Side-chain edits in a minibinder against a Desulfovibrionaceae response regulatory domain

A strand histidine, set among methionines, leucines and exposed loop backbone, marks the site considered here on a response regulatory domain-containing protein from Desulfovibrionaceae. All structures and binding effects below are predicted by computation, and none is measured.

Target sequence: MDILIVTSRPEHWAPVLPVMEGRGASVRQAGSLEQGMELVRQQAPALAVLDLGLEPEELRKAVIDILMVNAMIHTAAVSPMTAAEFHDKMEGLGMLMSLPVDFSVQDVEKMMTALEGLAG

Starting binder, 64 residues: MSELEELKELAKKSKSSFAKYVYFRIKNYEKIVEEKGEPDEEQARKFVEKMASILRAALKEENQ

The predicted pose of the binder on its target:
């Protein structure tokens, strides 16, 4: 299962990478939207996680750009919004979920469980 | 009725979070297709098959 993490703070993901890989993920990372889009075009991931501190309008544009490359890609974002606020504000983009800014291993495990449920 | 329309109608009848996810994925896909066109025929078919697979799994769990 190919997961792309687009993050400006890779050190925050380092502790959870073994957990994701232990659950069968192949994780790629990008440090910017430009690099992330390049990786998406090279090989579409199953999930793209956006952790760049984007304002909602910027996040919306990024999600649309990803889906224009491959509509089967699932998307998630790290967001300071609560889950309810995130779903209300990002309505219509079909994002899988959000993660809190200070996400835990448990938050990442929930994301992996959701993604695994989508595989059927 | 198209396959995507059938899937949307079926998804609306479920309270499963995955069924709601499928509904919004299809609506977003249709909006992108309307504004910017489909990526290609094979990708469009795979999208439909993927949405159907997710929805089928979601409905199976709901009935258990």
């Amino acid at each position: 299962m190919d997961i792309l993490i687009v993050t400006s703070r890779p050190e925050h993901w380092a502790p959870v990478l073994p957990v994701m890989e232990g659950r069968g993920a192949s994780v790629r990372q990008a440090g910017s939207l430009e690099q992330g889009m390049e990786l998406v075009r090279q090989q579409a991931p199953a999930l793209a996680v956006l952790d760049l501190g984007l304002e909602p309008e910027e996040l919306r544009k990024a999600v649309i750009d990803i889906l224009m490359v491959n509509a089967m890609i699932h998307t998630a974002a790290v967001s300071p919004m609560t889950a309810a606020e995130f779903h209300d504000k990002m309505e219509g983009l079909g994002m899988l979920m959000s993660l809190p800014v200070d996400f835990s291993v448990q938050d990442v495990e929930k994301m992996m469980t959701a993604l695994e449920g989508l595989a059927g | 009725m198209s396959e995507l329309e059938e899937l949307k109608e079926l998804a609306k009848k479920s309270k499963s979070s995955f069924a709601k996810y499928v509904y919004f994925r299809i609506k977003n896909y249709e909006k992108i297709v309307e504004e910017k066109g489909e990526p290609d025929e094979e990708q469009a078919r795979k999208f439909v098959e993927k949405m159907a697979s997710i929805l089928r799994a979601a409905l199976k769990e709901e009935n258990q």

The binder meets the target through helices 2 and 3. On helix 2, Tyr21 and Arg25 hydrogen-bond to target His74, while Ile32 and Lys36 lie against target Met68. Helix 3 covers target Ala71, Met72 and Leu118. Every edit is in the binder, and each mutant is built from and compared with the best design so far, called the reference.

1. Ser17→Ala with Lys50→Met improves the modelled interface. On helix 3, Lys50 only grazes target His74, Leu118 and Ala119, whereas Met50 settles against Met72 and His74. An uncharged, flexible chain plausibly suits this patch. Position 17 has no lasting contact either way, but its edit may also contribute. Both are carried forward.

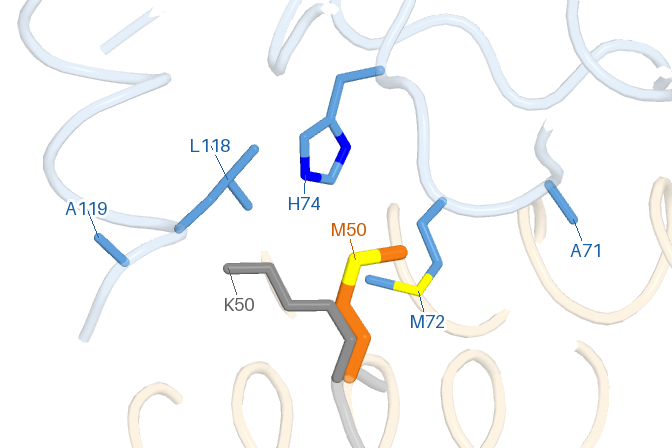
Lys50→Met near target Met72, His74 and Leu118, with the old side chain gray, the new one orange and target residues blue. In every panel, a dashed line is a polar contact in that particular model; the text follows the consensus of the predictions, so the two can differ.

2. Tyr21→Arg with Phe47→Tyr is predicted to be very harmful, and no reliable binding geometry emerges. In the reference, Tyr21 hydrogen-bonds to target His74 and rests against Met95, Leu96 and Leu118, while Phe47 touches target Ala71. A charge or an added hydroxyl may be poorly accommodated in these largely nonpolar surroundings.

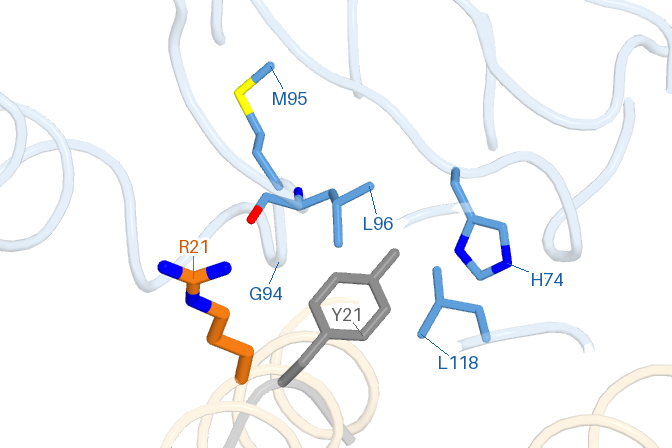
Tyr21→Arg, superimposed on the reference pose, with target His74, Met95, Leu96 and Leu118.

3. With Phe18→Asn, Arg25→Lys and Gln43→Leu, the modelled interaction gets much stronger. Asn18 replaces ring contacts along the target's last helix with a hydrogen bond to the Gly117 backbone. Arg25 bonds to target His74 and the Ala71 backbone; Lys25 instead bonds to the backbone of Ala71 and Ile73 and lies along Met72. Its compact ammonium group may fit well between these carbonyls. Leu43 gives up glutamine's bond to the target Val69 backbone and makes little contact. The contributions cannot be separated, and all three edits enter the reference.

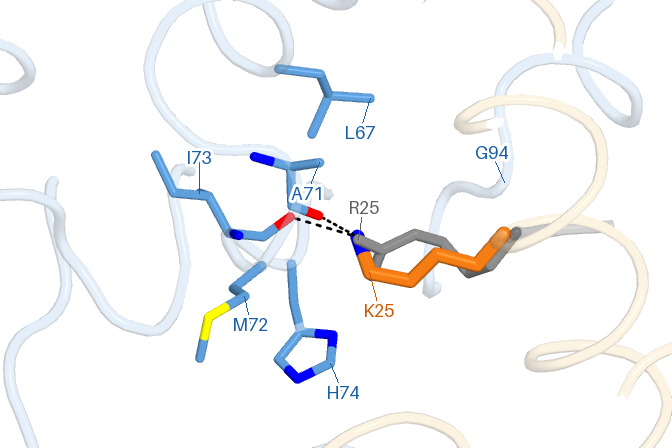
Arg25→Lys beside target Ala71, Met72, Ile73 and His74.

4. The predicted effect of Tyr21→Met, Lys25→Ala and Asn28→Glu is strongly negative. The binder cannot be placed with confidence. The edits replace the helix 2 groups that hydrogen-bond to target His74 and to the backbone of Ala71, Ile73 and Leu93, which probably removes much of what orients the helix.

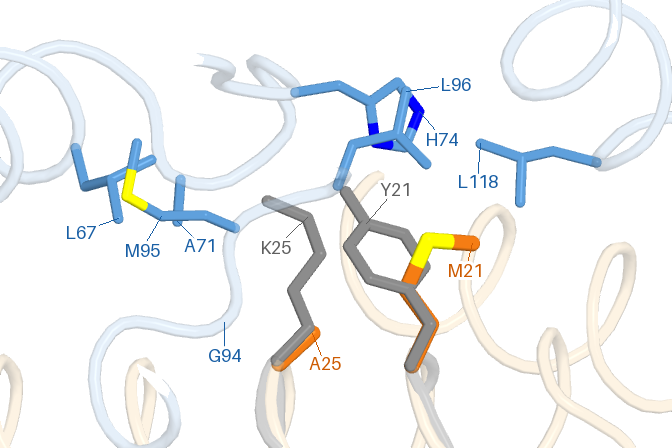
Tyr21→Met and Lys25→Ala, overlaid on the reference pose, with target Ala71, His74 and Leu96.

5. Phe24→Asn with Met50→Ala is predicted to destabilize the complex greatly. Phe24 lies against target Glu91, which Asn24 only brushes. Ala50 still reaches target Met72, and binder Lys25 gains contact with His74. Both edits shrink nonpolar side chains, so reduced burial is a likely cause.

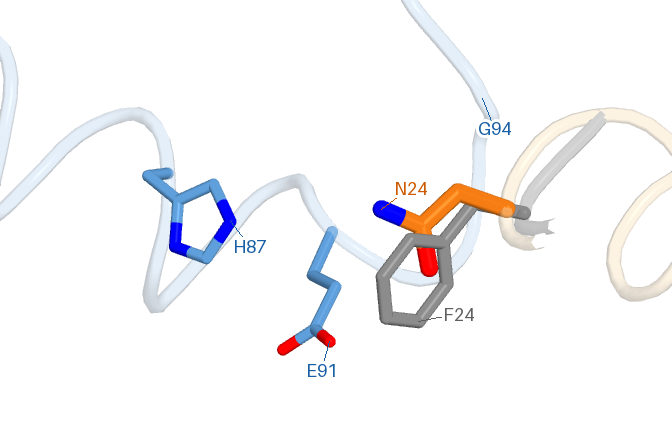
Phe24→Asn near target His87, Glu91 and Gly94.

6. The modelled interface deteriorates sharply with Lys20→Phe, Tyr29→Trp and Ile54→Leu, leaving the binder's position uncertain. In the reference, Lys20 has no stable partner, Tyr29 touches target Ala71 and Ile54 meets target Leu118. A larger ring or altered branching could disturb this fit, but the contacts single out no edit.

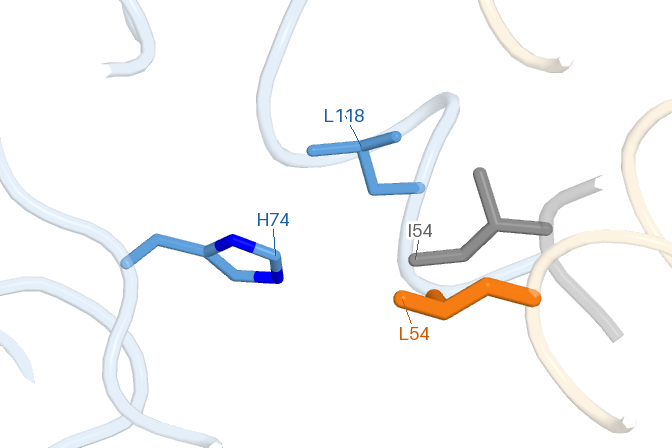
Ile54→Leu beside target His74 and Leu118.

7. Phe24→Lys with Lys36→Phe makes the modelled interaction much weaker. Lys24 leaves target Glu91 and only skims His87, Gly94 and Met95, so no salt bridge replaces the ring contact. Phe36 stays on target Met68. Contacts gained elsewhere, including a bond from binder Asn28 to the target Gly92 backbone, do not compensate. As in mutant 5, losing Phe24 is a plausible cost.

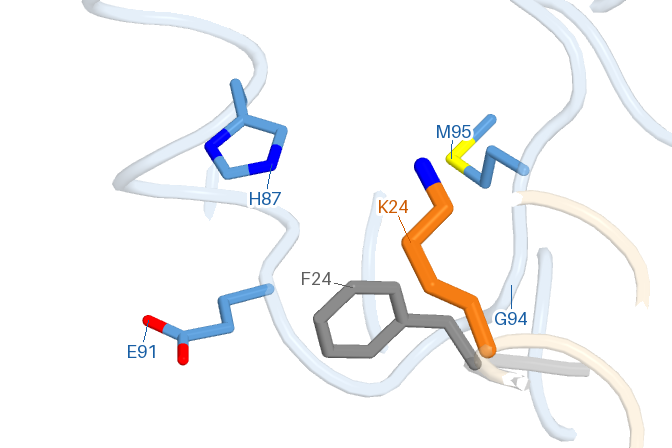
Phe24→Lys with target His87, Glu91, Gly94 and Met95.

8. Lys20→Gly with Lys25→Ala has a strongly negative predicted effect, and no dependable arrangement of the complex is found. Alanine cannot make the bonds from Lys25 to the target Ala71 and Ile73 backbone. Position 20 has no steady contact to lose, but glycine may loosen helix 2, so either edit could matter.

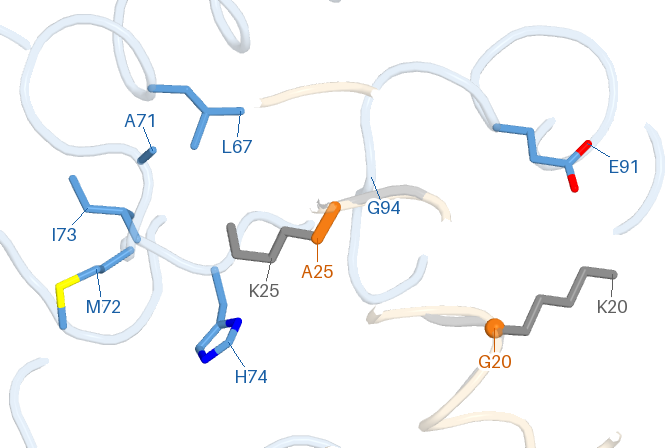
Lys25→Ala and Lys20→Gly, placed on the reference pose, with target Ala71, Ile73, His74 and Glu91.

9. Lys36→Tyr with Lys46→Arg is predicted to be harmful. Tyr36 keeps target Met68 and adds Ile64, while Arg46 remains on target Met72. Binder Tyr21 loses its contact with target Gly94. These modest shifts do not clearly explain the result.

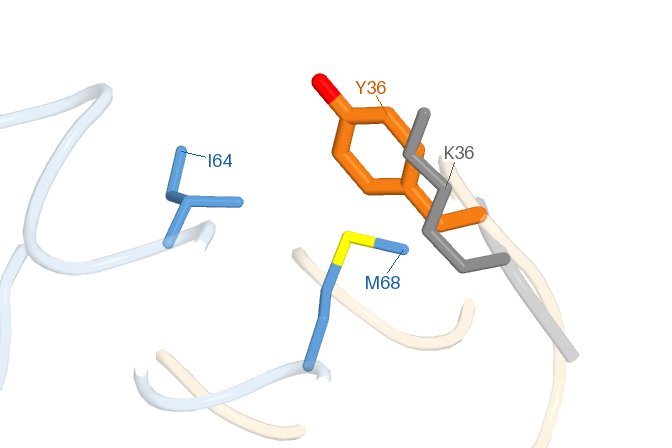
Lys36→Tyr beside target Ile64 and Met68.

10. Ile32→Leu with Glu38→Ser is predicted to stabilize the complex. Leu32 retains target Leu67 and Met68 and also reaches Ile64. Leucine branches farther from the backbone and favors helices, and either property may help against this hydrophobic face. Loop position 38 has no steady target contact before or after. Binder Tyr21 again loses target Gly94, suggesting that this contact is dispensable. The mutant becomes the reference.

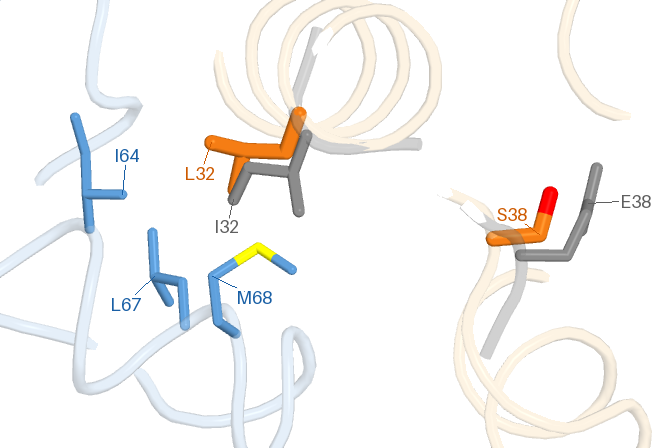
Ile32→Leu and Glu38→Ser with target Ile64, Leu67 and Met68.

11. With Lys25→Glu, Tyr29→Phe and Phe47→Ser, the modelled interface deteriorates severely, and the binder has no well-defined placement. Glutamate cannot donate lysine's hydrogen bonds and would probably repel the carbonyls of target Ala71 and Ile73. Ser47 also removes the ring covering target Ala71 and Met72, and Phe29 drops a hydroxyl from another neighbor of Ala71.

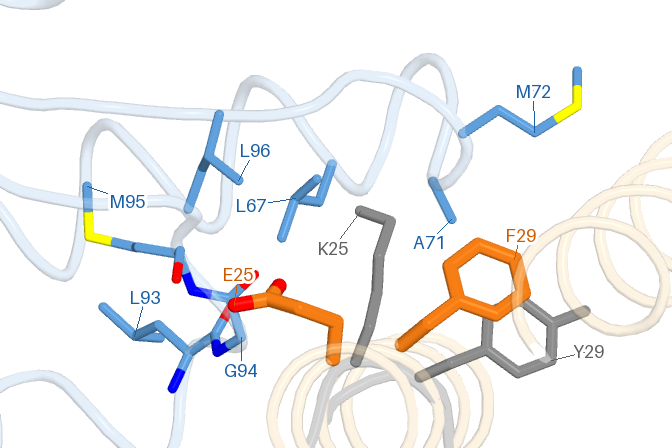
Lys25→Glu and Tyr29→Phe, superimposed on the reference pose, with target Leu67, Ala71, Met72 and Gly94.

12. Leu43→Ser with Phe47→Tyr is predicted to be very harmful. No trustworthy pose results. In the reference, Leu43 only skirts the target around Asn70, whereas Phe47 sits against Ala71 and Met72. Tyr47 also appears in mutant 2, hinting that its hydroxyl is poorly tolerated, although neither mutant isolates it.

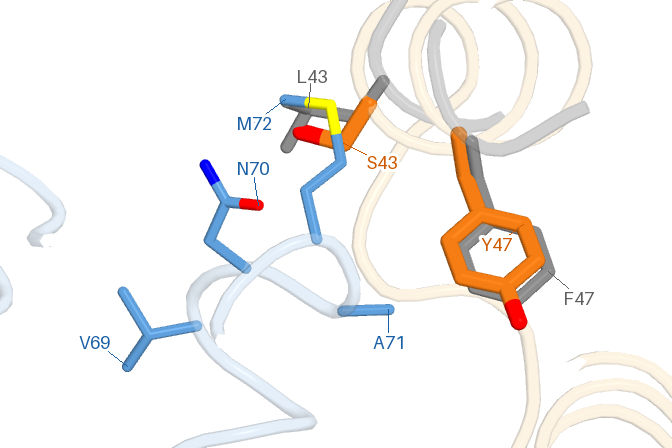
Phe47→Tyr and Leu43→Ser near target Val69, Asn70, Ala71 and Met72.

13. Phe24→Asp, Lys36→Arg and Ile54→Val together make the modelled interaction far weaker. Asp24 loses contact with target Glu91, possibly through charge repulsion. Arg36 and Val54 keep their respective target partners, Met68 and Leu118. Elsewhere, binder Asn18 leaves target Gly117 and Leu118, binder Leu32 leaves Ile64, and binder Lys31 approaches the like-charged Arg60.

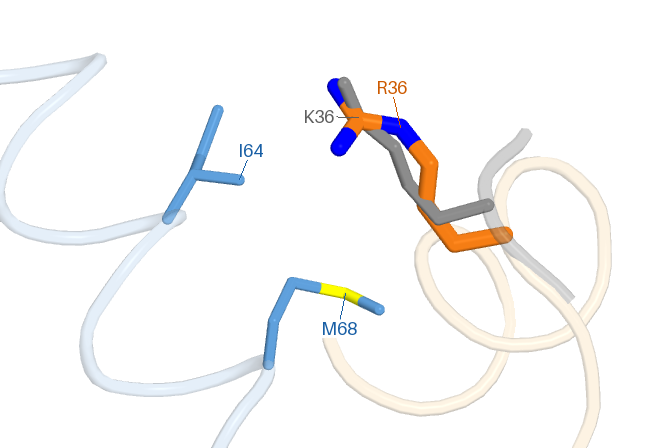
Lys36→Arg beside target Ile64 and Met68.

14. Asn28→Trp with Leu43→Tyr is predicted to destabilize the complex greatly. Trp28 spreads over target Ile64, Leu67, Met68 and Leu93, with its backbone partner switching from Leu93 to Gly92. Tyr43 adds hydrogen bonds to target Asn70 and the Ala71 backbone. However, binder Asn18 loses target Gly117 and Leu118, and binder Phe24 moves from Glu91 to Gly92. The bulky rings may gain local contacts by displacing the rest of helix 2.

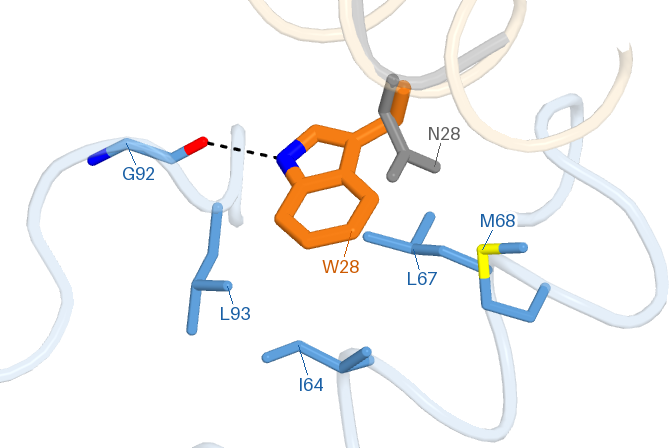
Asn28→Trp, with the reference binder overlaid on the mutant pose, near target Ile64, Leu67, Met68, Gly92 and Leu93.

15. For Asn28→Lys with Lys46→Leu, the predicted effect is strongly negative, and the binding mode is unresolved. Asn28 fits against target Gly92 and Leu93 and bonds to the latter's backbone, where a long, charged chain may lack room. Leu46 could also alter the contact that Lys46 makes with target Met72.

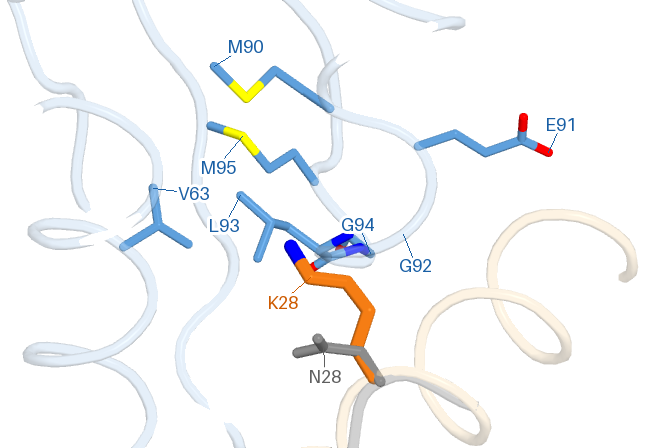
Asn28→Lys, placed on the reference pose, with target Glu91, Gly92, Leu93 and Gly94.

16. Asn28→Ala with Lys36→His is predicted to be helpful. Ala28 keeps contact with target Leu93 without the hydrogen bond, and His36 stays on target Met68. Binder Met50 regains target His74, while binder Phe24 and Leu32 lose Glu91 and Ile64, respectively. A small, helix-favoring residue at position 28 may seat the helix better, though His36 could share the credit. Both edits are kept.

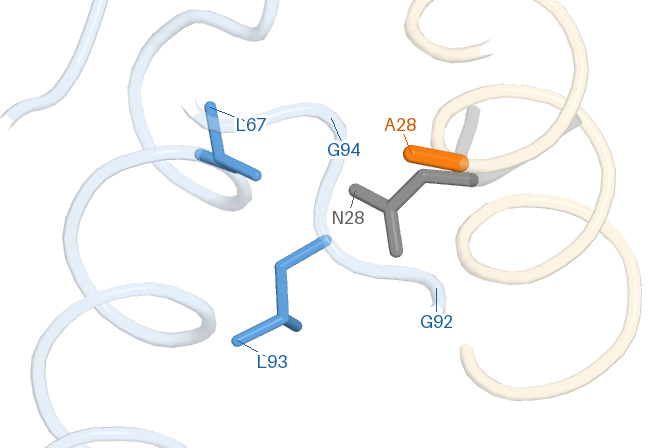
Asn28→Ala beside target Leu67, Gly92, Leu93 and Gly94.

Mutant 16 is the best design overall, with a confidently modelled interface and a predicted interaction much stronger than at the start. It carries Ser17→Ala, Phe18→Asn, Arg25→Lys, Asn28→Ala, Ile32→Leu, Lys36→His, Glu38→Ser, Gln43→Leu and Lys50→Met.

Final binder: MSELEELKELAKKSKSANAKYVYFKIKAYEKLVEEHGSPDEELARKFVEMMASILRAALKEENQ

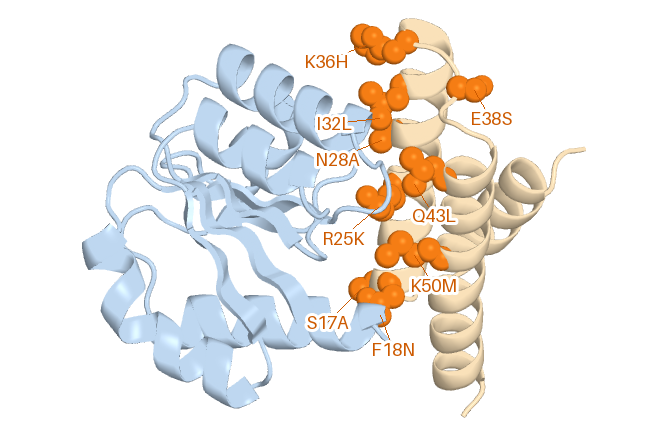
The final complex, with the target pale blue, the binder pale orange and side chains that differ from the start as orange spheres.

The predictions favor a binder with a few well-placed polar groups surrounded by nonpolar packing, although each preference is inferred from combined edits. At the center, they favor tyrosine at position 21 against target His74, Leu96 and Leu118, and lysine at 25 donating hydrogen bonds to the target Ala71 and Ile73 backbone. Binder Tyr29, Lys46, Phe47 and Met50 enclose target Ala71 and Met72. At one end, binder Leu32 and His36 cover the target helix around Met68, and at the other, binder Asn18 and Ile54 meet Leu118. A small residue suits position 28, opposite target Leu93. Phenylalanine is favored at 24, although its final contacts do not explain why.

The same predictions argue against replacing Tyr21, removing or reversing the charge at 25, putting polar groups at 24 or 47, and placing bulky or charged residues at 28. Added contacts alone do not ensure a better modelled interface, particularly when others are lost along the same helix.